The binder covers a face of the target built from beta strands and their connecting loops, where hydrophobic side chains lie among acidic and polar ones. The target is a DUF7693 domain-containing protein from Halopseudomonas, possibly just one domain of it. The binder is a 79-residue minibinder that meets it with two helices and the loop between them.

Target sequence: MASARDVYQRLKDASLGVVVAHLHDHQRWRDVHSGLVAVEIDGWIVTLNKEAGALDYCAGCLLPDGQQLDSRAWAGRGTDPLELLSVWERARLEQTLAQL

Starting binder sequence: SPLELTPADEREVARFFEQMRRIIELMREHVRAHRARRGPEGAVSDEEADRRFERWARVVTDIFFRKLRRRSEARRAAQ

A model of the two together, with the target as the first chain:
């Protein structure tokens, strides 16, 4: 069963260039000020929420096999995948997303 | 107390639901593509996927409106 730690690892791998990340519908990360943005990372769809131009929370993840994780798995329990990132890992992720 | 929305808030609400709709369509496409490659065994049905997407949609919608409510209350407190 996939978990918040698996989503964290996928985000970390994208930030390190181990796997390729991209957006859909010719969307660019920097052009979305607030709201939900789907990021595809090697067949995983990780949906992130932006607030005031910055990463806010992880809204969910669809795995390649159709398994769906949503923020209920970590809301109120303190294990949002973005919270598992170190300060340095989060900064690197934001740099990676800014190029998409 | 009732949620007071500015015109900017209303545009944000419309944008949120449009983004959510697009993401659900993307997720549907991925479920169907996976089934086409792997066959029906071990794949999520369209009906099961839609139930999961509806649950996800309710969760993110609740979060979105909680944030809007906090903003509305903060505006009232600052007046």
């Amino acid at each position: 069963m996939a978990s918040a730690r698996d989503v964290y690892q996928r985000l970390k791998d994208a930030s390190l260039g181990v796997v390729v990340a991209h957006l859909h519908d010719h969307q660019r990360w920097r052009d979305v000020h607030s709201g939900l943005v789907a990021v595809e990372i090697d067949g995983w769809i990780v949906t992130l929420n932006k607030e005031a131009g910055a990463l806010d929370y992880c809204a969910g993840c669809l795995l390649p096999d159709g398994q769906q994780l949503d923020s209920r798995a970590w809301a109120g329990r303190g294990t949002d995948p973005l919270e598992l990132l170190s300060v340095w890992e989060r900064a690197r992720l934001e740099q990676t997303l800014a190029q998409l | 107390s009732p949620l007071e929305l500015t015109p900017a808030d209303e545009r944000e609400v419309a944008r949120f639901f449009e983004q959510m709709r697009r993401i659900i369509e993307l997720m549907r496409e991925h479920v169907r593509a996976h089934r086409a490659r792997r066959g029906p065994e071990g794949a999520v049905s369209d009906e099961e996927a839609d139930r999961r997407f509806e649950r996800w949609a309710r969760v993110v919608t609740d979060i979105f409106f909680r944030k809007l409510r906090r903003r509305s209350e903060a505006r009232r407190a600052a007046q």

All structures and binding effects described here are computed predictions, and none has been measured.

At the start, the binder's first helix lies across target Leu36, Ala38, Ile45 and Leu62, and its loop rests on target Gly66. The second helix sets Trp56 against the strands and forms salt bridges to target Glu51 and Asp56. Each mutant is made from the parent sequence, meaning the best binder so far, and its changes carry forward only if it ranks higher.

## Mutant 1: position 22

The first helix takes glutamine in place of Arg22, which only grazes target Asp25. The mutant ranks far lower than the parent sequence, and no reliable bound arrangement emerges. Arginine may supply a longer-range attraction to this acidic surface, but its faint contact does not explain so large a drop.

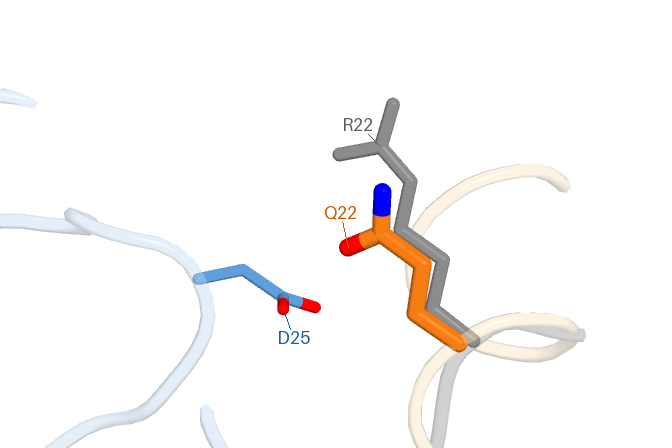
Glutamine in place of Arg22 near target Asp25, with the old side chain gray, the new one orange and target residues blue. Each close-up shows one of several predicted models, with close polar atoms joined by dashes; the discussion ignores those that don't recur across predictions.

## Mutant 2: position 52

In the second helix, Arg52 hydrogen-bonds to the backbone of target Gly66 and leans on target Gln68. With glycine in place of Arg52, the modelled interaction gets stronger, and this mutant becomes the parent sequence.

Gly52 hardly reaches target Gln68, and binder Trp56 loses its packing against target Asp70, but binder Val44 gains a backbone-to-backbone hydrogen bond with target Asp65. Removing the long side chain may let the loop settle better against the target.

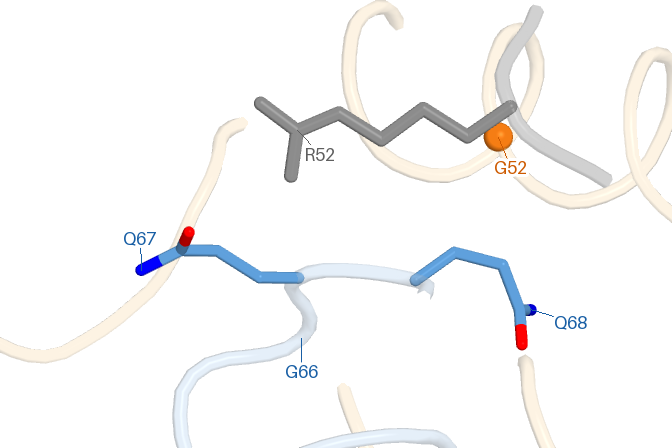
Glycine in place of Arg52, beside target Gly66, Gln67 and Gln68.

## Mutant 3: position 12

This mutant has glutamine in place of Glu12, a first-helix residue with no lasting target contact. Predicted affinity is about the same, so glutamate stays. Gln12 is also clear of the target, which suggests that this charge matters little to the interface.

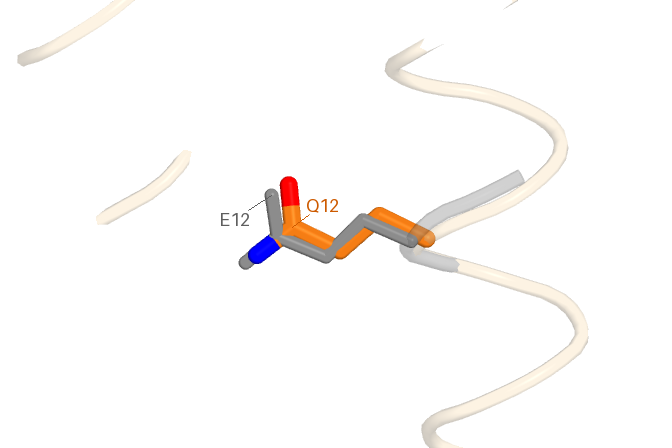
Glutamine in place of Glu12, with no target residue near enough to draw.

## Mutant 4: position 34

His34, in the first helix, rests on target Pro64 and hydrogen-bonds to its backbone. Tyrosine in place of His34 leaves the ranking essentially unchanged and is not kept.

Tyr34 gives up the hydrogen bond and lies against target Pro64 and Asp65. Binder Val31 now reaches target Gly66, and binder Trp56 regains target Asp70. The added packing plausibly offsets the lost bond.

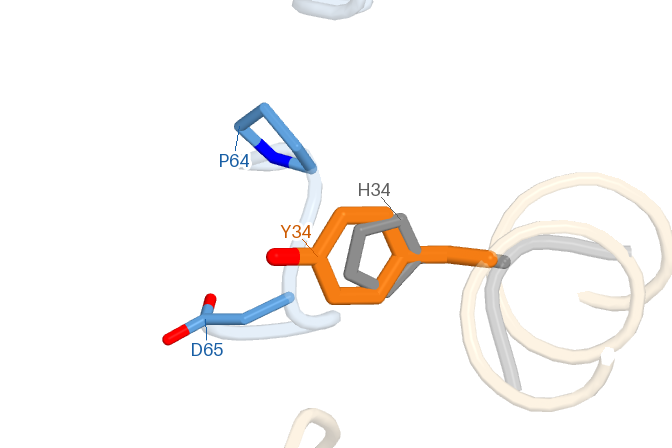
Tyrosine in place of His34, next to target Pro64 and Asp65.

## Mutant 5: position 27

The change is glutamate in place of Met27, a first-helix residue that sits against target Leu62. This mutant is expected to be a much weaker binder, and the parent sequence stands.

The binder docks differently, with Glu27 touching target Leu36 and hydrogen-bonding to target Asn49 and Tyr57. Burying a carboxylate beside leucine is costly, which probably disfavors the original arrangement. New hydrogen bonds in a shifted pose need not mean a better interface.

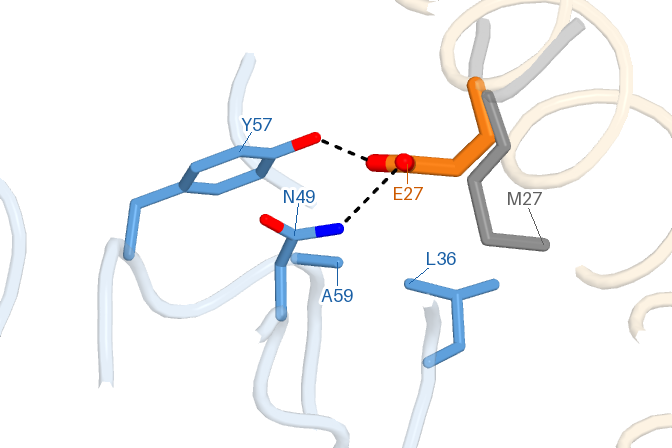
Glutamate in place of Met27, with the old binder laid onto the new pose near target Leu36, Asn49, Tyr57 and Ala59.

## Mutant 6: positions 16, 42 and 60

The changes are leucine in place of Phe16, tyrosine in place of Gly42 and tryptophan in place of Val60. Phe16, in the first helix, covers target Leu36, and Gly42, in the loop, skims target Asp65. Val60, in the second helix, lightly meets target Leu36, Tyr57 and Ala59. Predicted affinity is far lower, and all three are dropped.

Leu16 scarcely reaches target Leu36, and Tyr42 remains peripheral. Trp60 presses on target Leu36, Asn49, Tyr57 and Ala59, while binder Ile63 leaves target Tyr57 and binder Gln19 loses a hydrogen bond to the backbone of target Ser34. The indole may act as a wedge, though the other changes could share the blame.

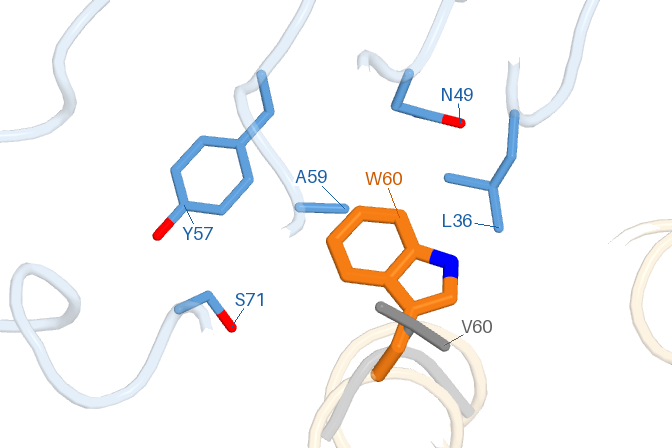
Tryptophan in place of Val60, among target Leu36, Asn49, Tyr57, Ala59 and Ser71.

## Mutant 7: position 56

Trp56 lies against target Leu36, Thr47 and Gln68 and hydrogen-bonds to the backbone of target Ala59. With phenylalanine in place of Trp56, the modelled interaction holds about steady, and the parent sequence is retained.

Phe56 contacts target Thr47 and Ala59, but its ring cannot donate the hydrogen bond. Binder Arg55 gains a salt bridge to target Asp70, which may make up the difference.

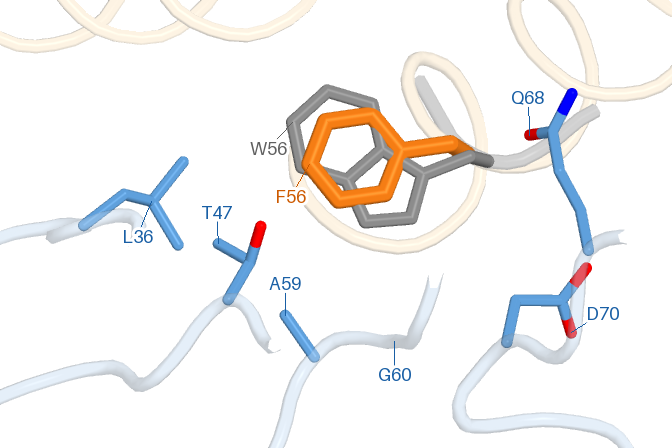
Phenylalanine in place of Trp56, with target Leu36, Thr47, Ala59, Gln68 and Asp70.

## Mutant 8: position 56

Next is leucine in place of Trp56, removing the ring that spans target Leu36, Thr47, Ala59 and Gln68. The mutant ranks about level with the parent sequence, so tryptophan remains.

Leu56 rests on target Ala59. Binder Ile23 gains target Thr47, and binder Ala49 and Phe53 engage target Gln68, by a backbone hydrogen bond and packing respectively. Meanwhile binder Val44 loses its bond to target Asp65, and binder Val59 leaves target Arg72. The interface seems able to adjust around a smaller hydrophobic residue.

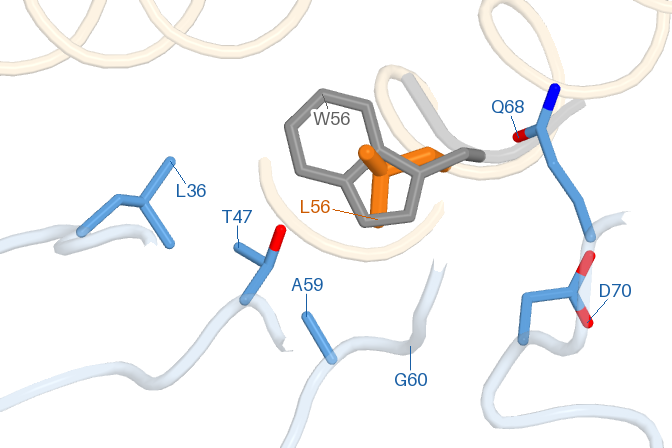
Leucine in place of Trp56, with target Leu36, Thr47, Ala59, Gln68 and Asp70.

## Mutant 9: position 53

The second helix receives tyrosine in place of Phe53, which brushes target Leu62 and Gln68. Little change in binding is predicted, and phenylalanine stays. Tyr53 makes the same light contacts, so its hydroxyl appears to be accommodated without adding anything.

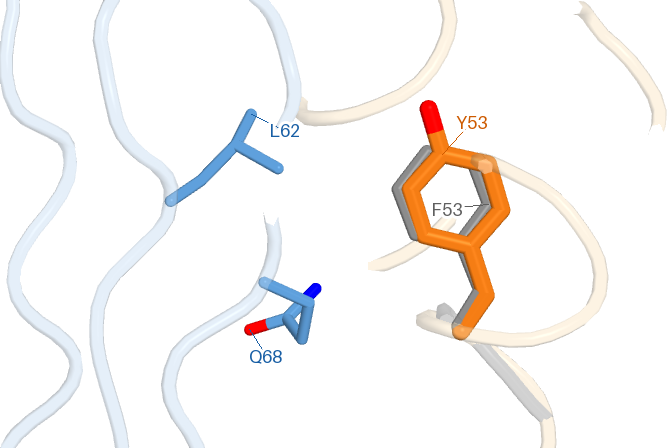
Tyrosine in place of Phe53, near target Leu62 and Gln68.

## Mutant 10: position 53

The same site, in light contact with target Leu62 and Gln68, now carries tryptophan in place of Phe53. The change is predicted to diminish binding sharply and is discarded.

Trp53 has no persistent contact with the target. The larger ring may not fit where phenylalanine and tyrosine do, or may disturb the binder's own packing. The contacts alone do not account for the loss.

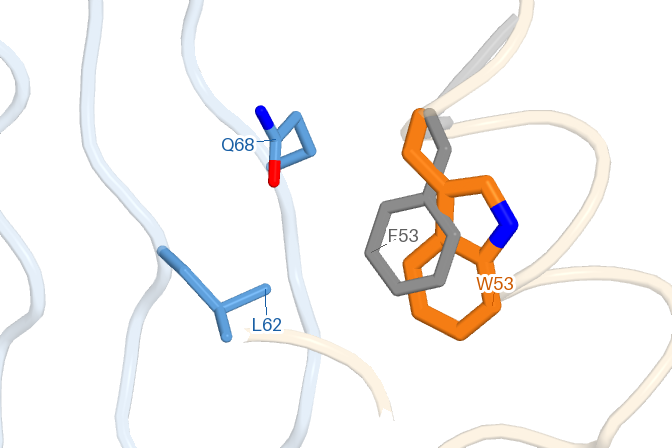
Tryptophan in place of Phe53, near target Leu62 and Gln68.

## Mutant 11: position 19

Gln19, in the first helix, hydrogen-bonds to the backbones of target Ser34 and Leu36 and lies over target Gly35. With methionine in place of Gln19, predicted affinity is much lower, and the parent sequence is unchanged.

The mutant cannot be placed on the target with confidence. Methionine is similar in size but lacks the amide, which suggests that these hydrogen bonds help hold the helix in position.

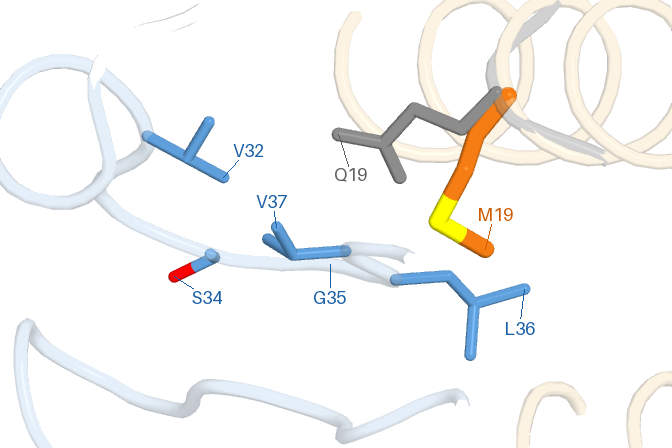
Methionine in place of Gln19, laid onto the earlier pose beside target Val32, Ser34, Gly35, Leu36 and Val37.

## Mutant 12: positions 34, 43 and 67

This mutant combines tyrosine in place of His34, glycine in place of Ala43 and arginine in place of Lys67. His34 bonds to target Pro64, Ala43 in the loop grazes target Asp65, and Lys67 in the second helix pairs with target Asp56. The ranking hardly moves, and nothing carries forward.

Tyr34 again lies on target Pro64 and Asp65, and Gly43 remains marginal. Arg67 preserves the salt bridge and adds contact with target Tyr57, so either positive side chain seems to serve.

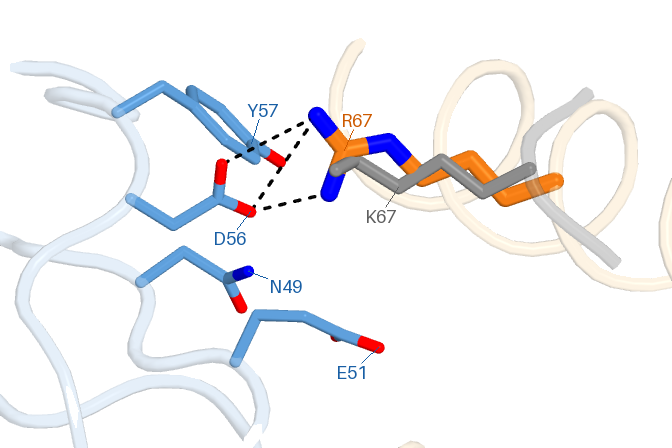
Arginine in place of Lys67, facing target Asn49, Glu51, Asp56 and Tyr57.

## Mutant 13: positions 30, 52 and 59

Here the binder has arginine in place of His30, arginine in place of Gly52 and leucine in place of Val59. His30, in the first helix, contacts target Glu40, Ile45 and Leu62. Gly52 skims target Gln68, and Val59, in the second helix, meets target Asp70 and Arg72. The modelled interaction is about as strong as before, so the parent sequence stays.

Arg30 forms a salt bridge with target Glu40 and keeps target Ile45, Arg52 only brushes target Gly66 and Gln68, and Leu59 keeps target Arg72. Binder Phe53 settles on target Gln68. However, hydrogen bonds to the backbones of target Ser34 and Pro64 disappear, and binder Val31 leaves target Leu62. Gains and losses may cancel, masking any cost of restoring Arg52.

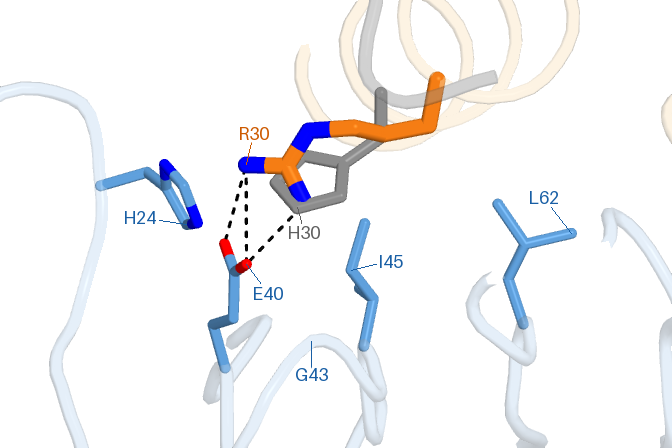
Arginine in place of His30, among target His24, Glu40, Ile45 and Leu62.

## Mutant 14: positions 34, 53 and 66

Tyrosine in place of His34 comes with methionine in place of Phe53 and glutamate in place of Arg66. His34 engages target Pro64, Phe53 lightly meets target Leu62 and Gln68, and Arg66, in the second helix, has no stable target partner. Predicted affinity is similar, and the set is not adopted.

Tyr34 covers target Pro64 and Asp65, Met53 grazes target Gln68, and Glu66 stays free of the target. Binder Trp56 regains target Asp70. In this combination, position 53 does not appear to need an aromatic ring.

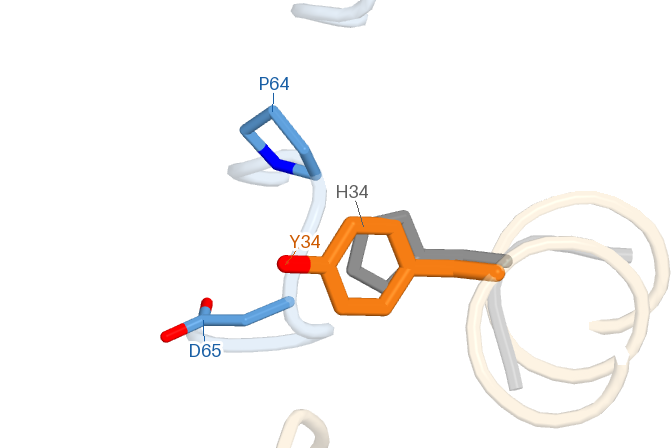
Tyrosine in place of His34, beside target Pro64 and Asp65.

## Mutant 15: positions 30, 56 and 59

The changes are asparagine in place of His30, glutamate in place of Trp56 and lysine in place of Val59. His30 touches target Glu40, Ile45 and Leu62; Trp56 meets target Leu36, Thr47, Ala59 and Gln68; Val59 meets target Asp70 and Arg72. The modelled interaction gets far weaker, and the mutant is set aside.

No convincing complex is predicted. Glu56 would put a charge on a partly hydrophobic patch, Lys59 would face the like charge of target Arg72, and Asn30 would cover less surface. Any of these could contribute.

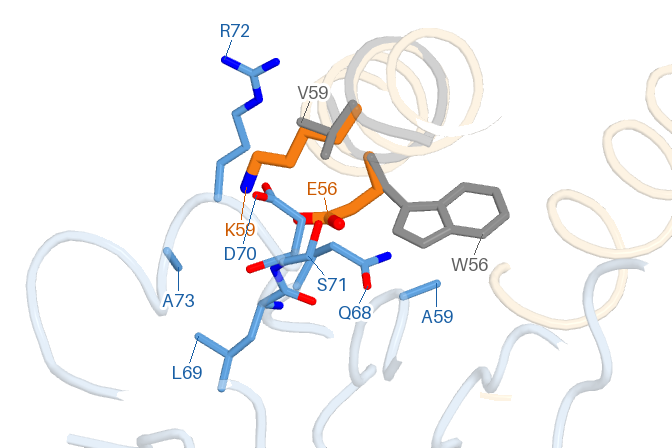
Glutamate in place of Trp56 and lysine in place of Val59, laid onto the earlier pose near target Ala59, Gln68, Asp70 and Arg72.

## Mutant 16: positions 52, 66 and 76

The second helix takes alanine in place of Gly52, glutamate in place of Arg66 and alanine in place of Arg76. Gly52 just reaches target Gln68, and neither arginine holds a target contact. This mutant ranks alongside the parent sequence and does not replace it.

Ala52 rests on target Gln68, while Glu66 and Ala76 stay off the interface. Binder Trp56 regains target Asp70, and binder Val44 loses its bond to target Asp65. This reverses the exchange seen in mutant 2, hinting that even a methyl group at position 52 affects how the loop sits.

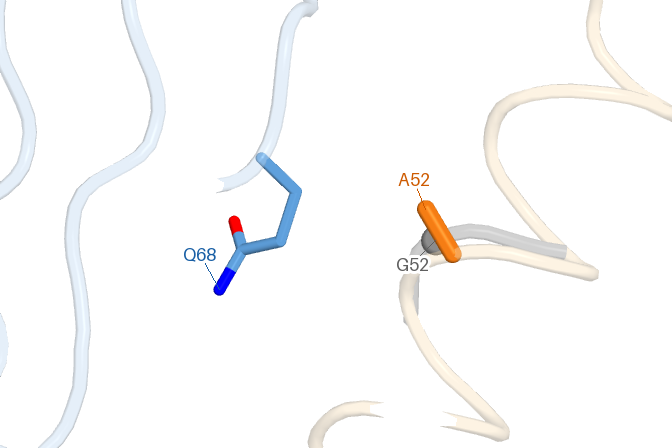
Alanine in place of Gly52, next to target Gln68.

## Mutant 17: position 44

In the loop, Val44 lies on target Gly66 and Gln67 and shares a backbone hydrogen bond with target Asp65. Leucine in place of Val44 is predicted to bind about equally well and is not retained. Leu44 keeps only the contact with target Gly66. The hydrogen bond therefore seems dispensable, and is unlikely to explain mutant 2 by itself.

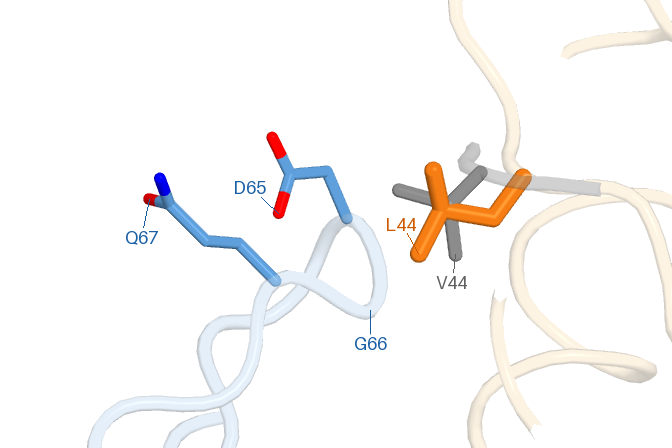
Leucine in place of Val44, along target Asp65, Gly66 and Gln67.

## Mutant 18: positions 60, 67 and 71

The second helix carries tryptophan in place of Val60, asparagine in place of Lys67 and lysine in place of Arg71. Val60 skims target Leu36, Tyr57 and Ala59, Lys67 pairs with target Asp56, and Arg71 grazes target Glu51. A far weaker binder is expected, so the parent sequence holds.

Trp60 lies on target Ala59 and bonds to its backbone, but binder Trp56 loses target Leu36. Asn67 forfeits the salt bridge and merely brushes target Tyr57. Lys71 pairs with target Glu51, and binder Ala49 and Phe53 gain target Gln68. Crowding by Trp60 would fit both this result and mutant 6, but that change is not isolated, and losing Lys67 may also matter.

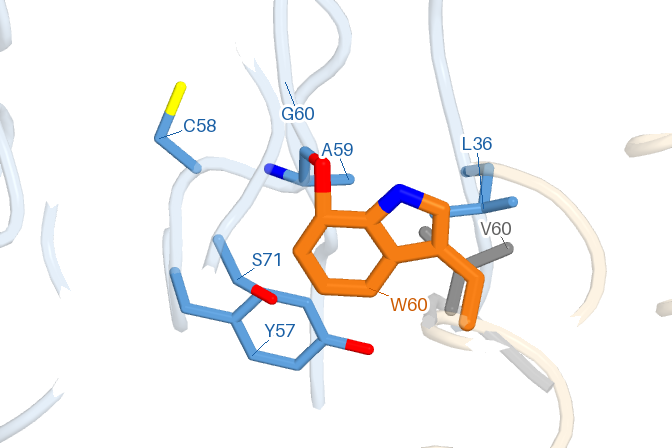
Tryptophan in place of Val60, near target Leu36, Tyr57, Ala59 and Ser71.

## Mutant 19: positions 27, 29 and 43

This mutant has glutamine in place of Met27, arginine in place of Glu29 and glycine in place of Ala43. Met27 sits against target Leu62, Glu29 in the same helix has no lasting target contact, and Ala43 skims target Asp65. Together the changes are predicted to boost binding, and all three carry forward.

Binder Gln27 lies against target Ile45 and Leu62, Arg29 forms a salt bridge with target Asp25, and Gly43 remains marginal. Binder Trp56 loses target Thr47. Reversing a negative charge near an aspartate is a plausible source of the gain, and neutral glutamine seems to fit where glutamate does not, but no single change can be credited.

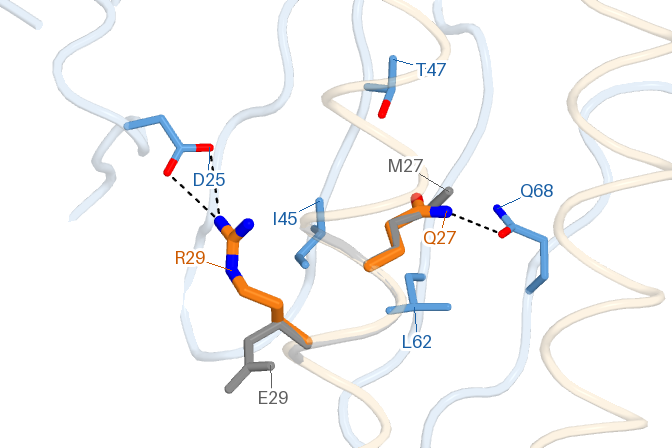
Glutamine in place of Met27 and arginine in place of Glu29, with target Asp25, Ile45, Thr47, Leu62 and Gln68.

## The resulting design

Mutant 19 is the best design overall. It ranks far higher than the start and has a confidently predicted interface, with Gln27, Arg29, Gly43 and Gly52 as its new residues.

Final binder sequence: SPLELTPADEREVARFFEQMRRIIELQRRHVRAHRARRGPEGGVSDEEADRGFERWARVVTDIFFRKLRRRSEARRAAQ

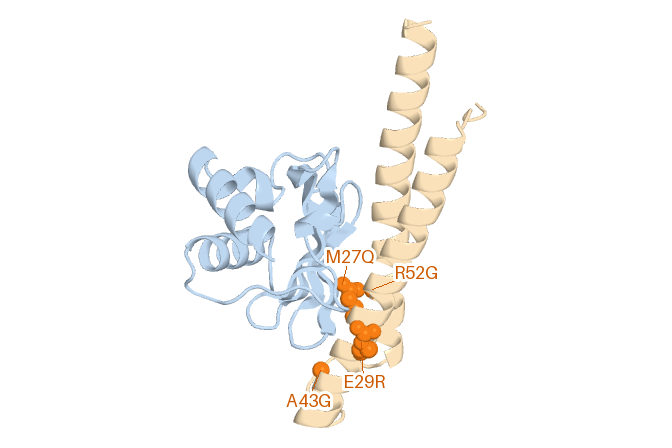
The whole final complex, with the target pale blue, the binder pale orange and side chains that differ from the start as orange spheres.

## What the predictions favor

On the binder's first helix, the predictions favor hydrophobic Phe16, Ile23, Leu26 and Val31 over target Leu36, Ile45 and Leu62, with an uncharged side chain at position 27. Polar contacts flank this patch: the amide of Gln19 meets the target backbone, and Arg29 pairs with target Asp25. Histidine or tyrosine at position 34 covers target Pro64.

The loop rests on target Gly66 through valine or leucine at position 44. In the second helix, the favored pattern is a small residue at 52, a hydrophobic one at 56, aliphatic packing from 59 and 63, and a positive charge at 67 facing target Asp56 and Glu51. Tryptophan, phenylalanine and leucine all serve at 56.

The predictions argue against glutamate at binder position 27, tryptophan at 53, methionine in place of Gln19 and glutamine in place of Arg22, even though positions 22 and 53 hardly contact the target. On the less direct evidence of combined changes, they also disfavor tryptophan at 60 and charged side chains at 56 and 59.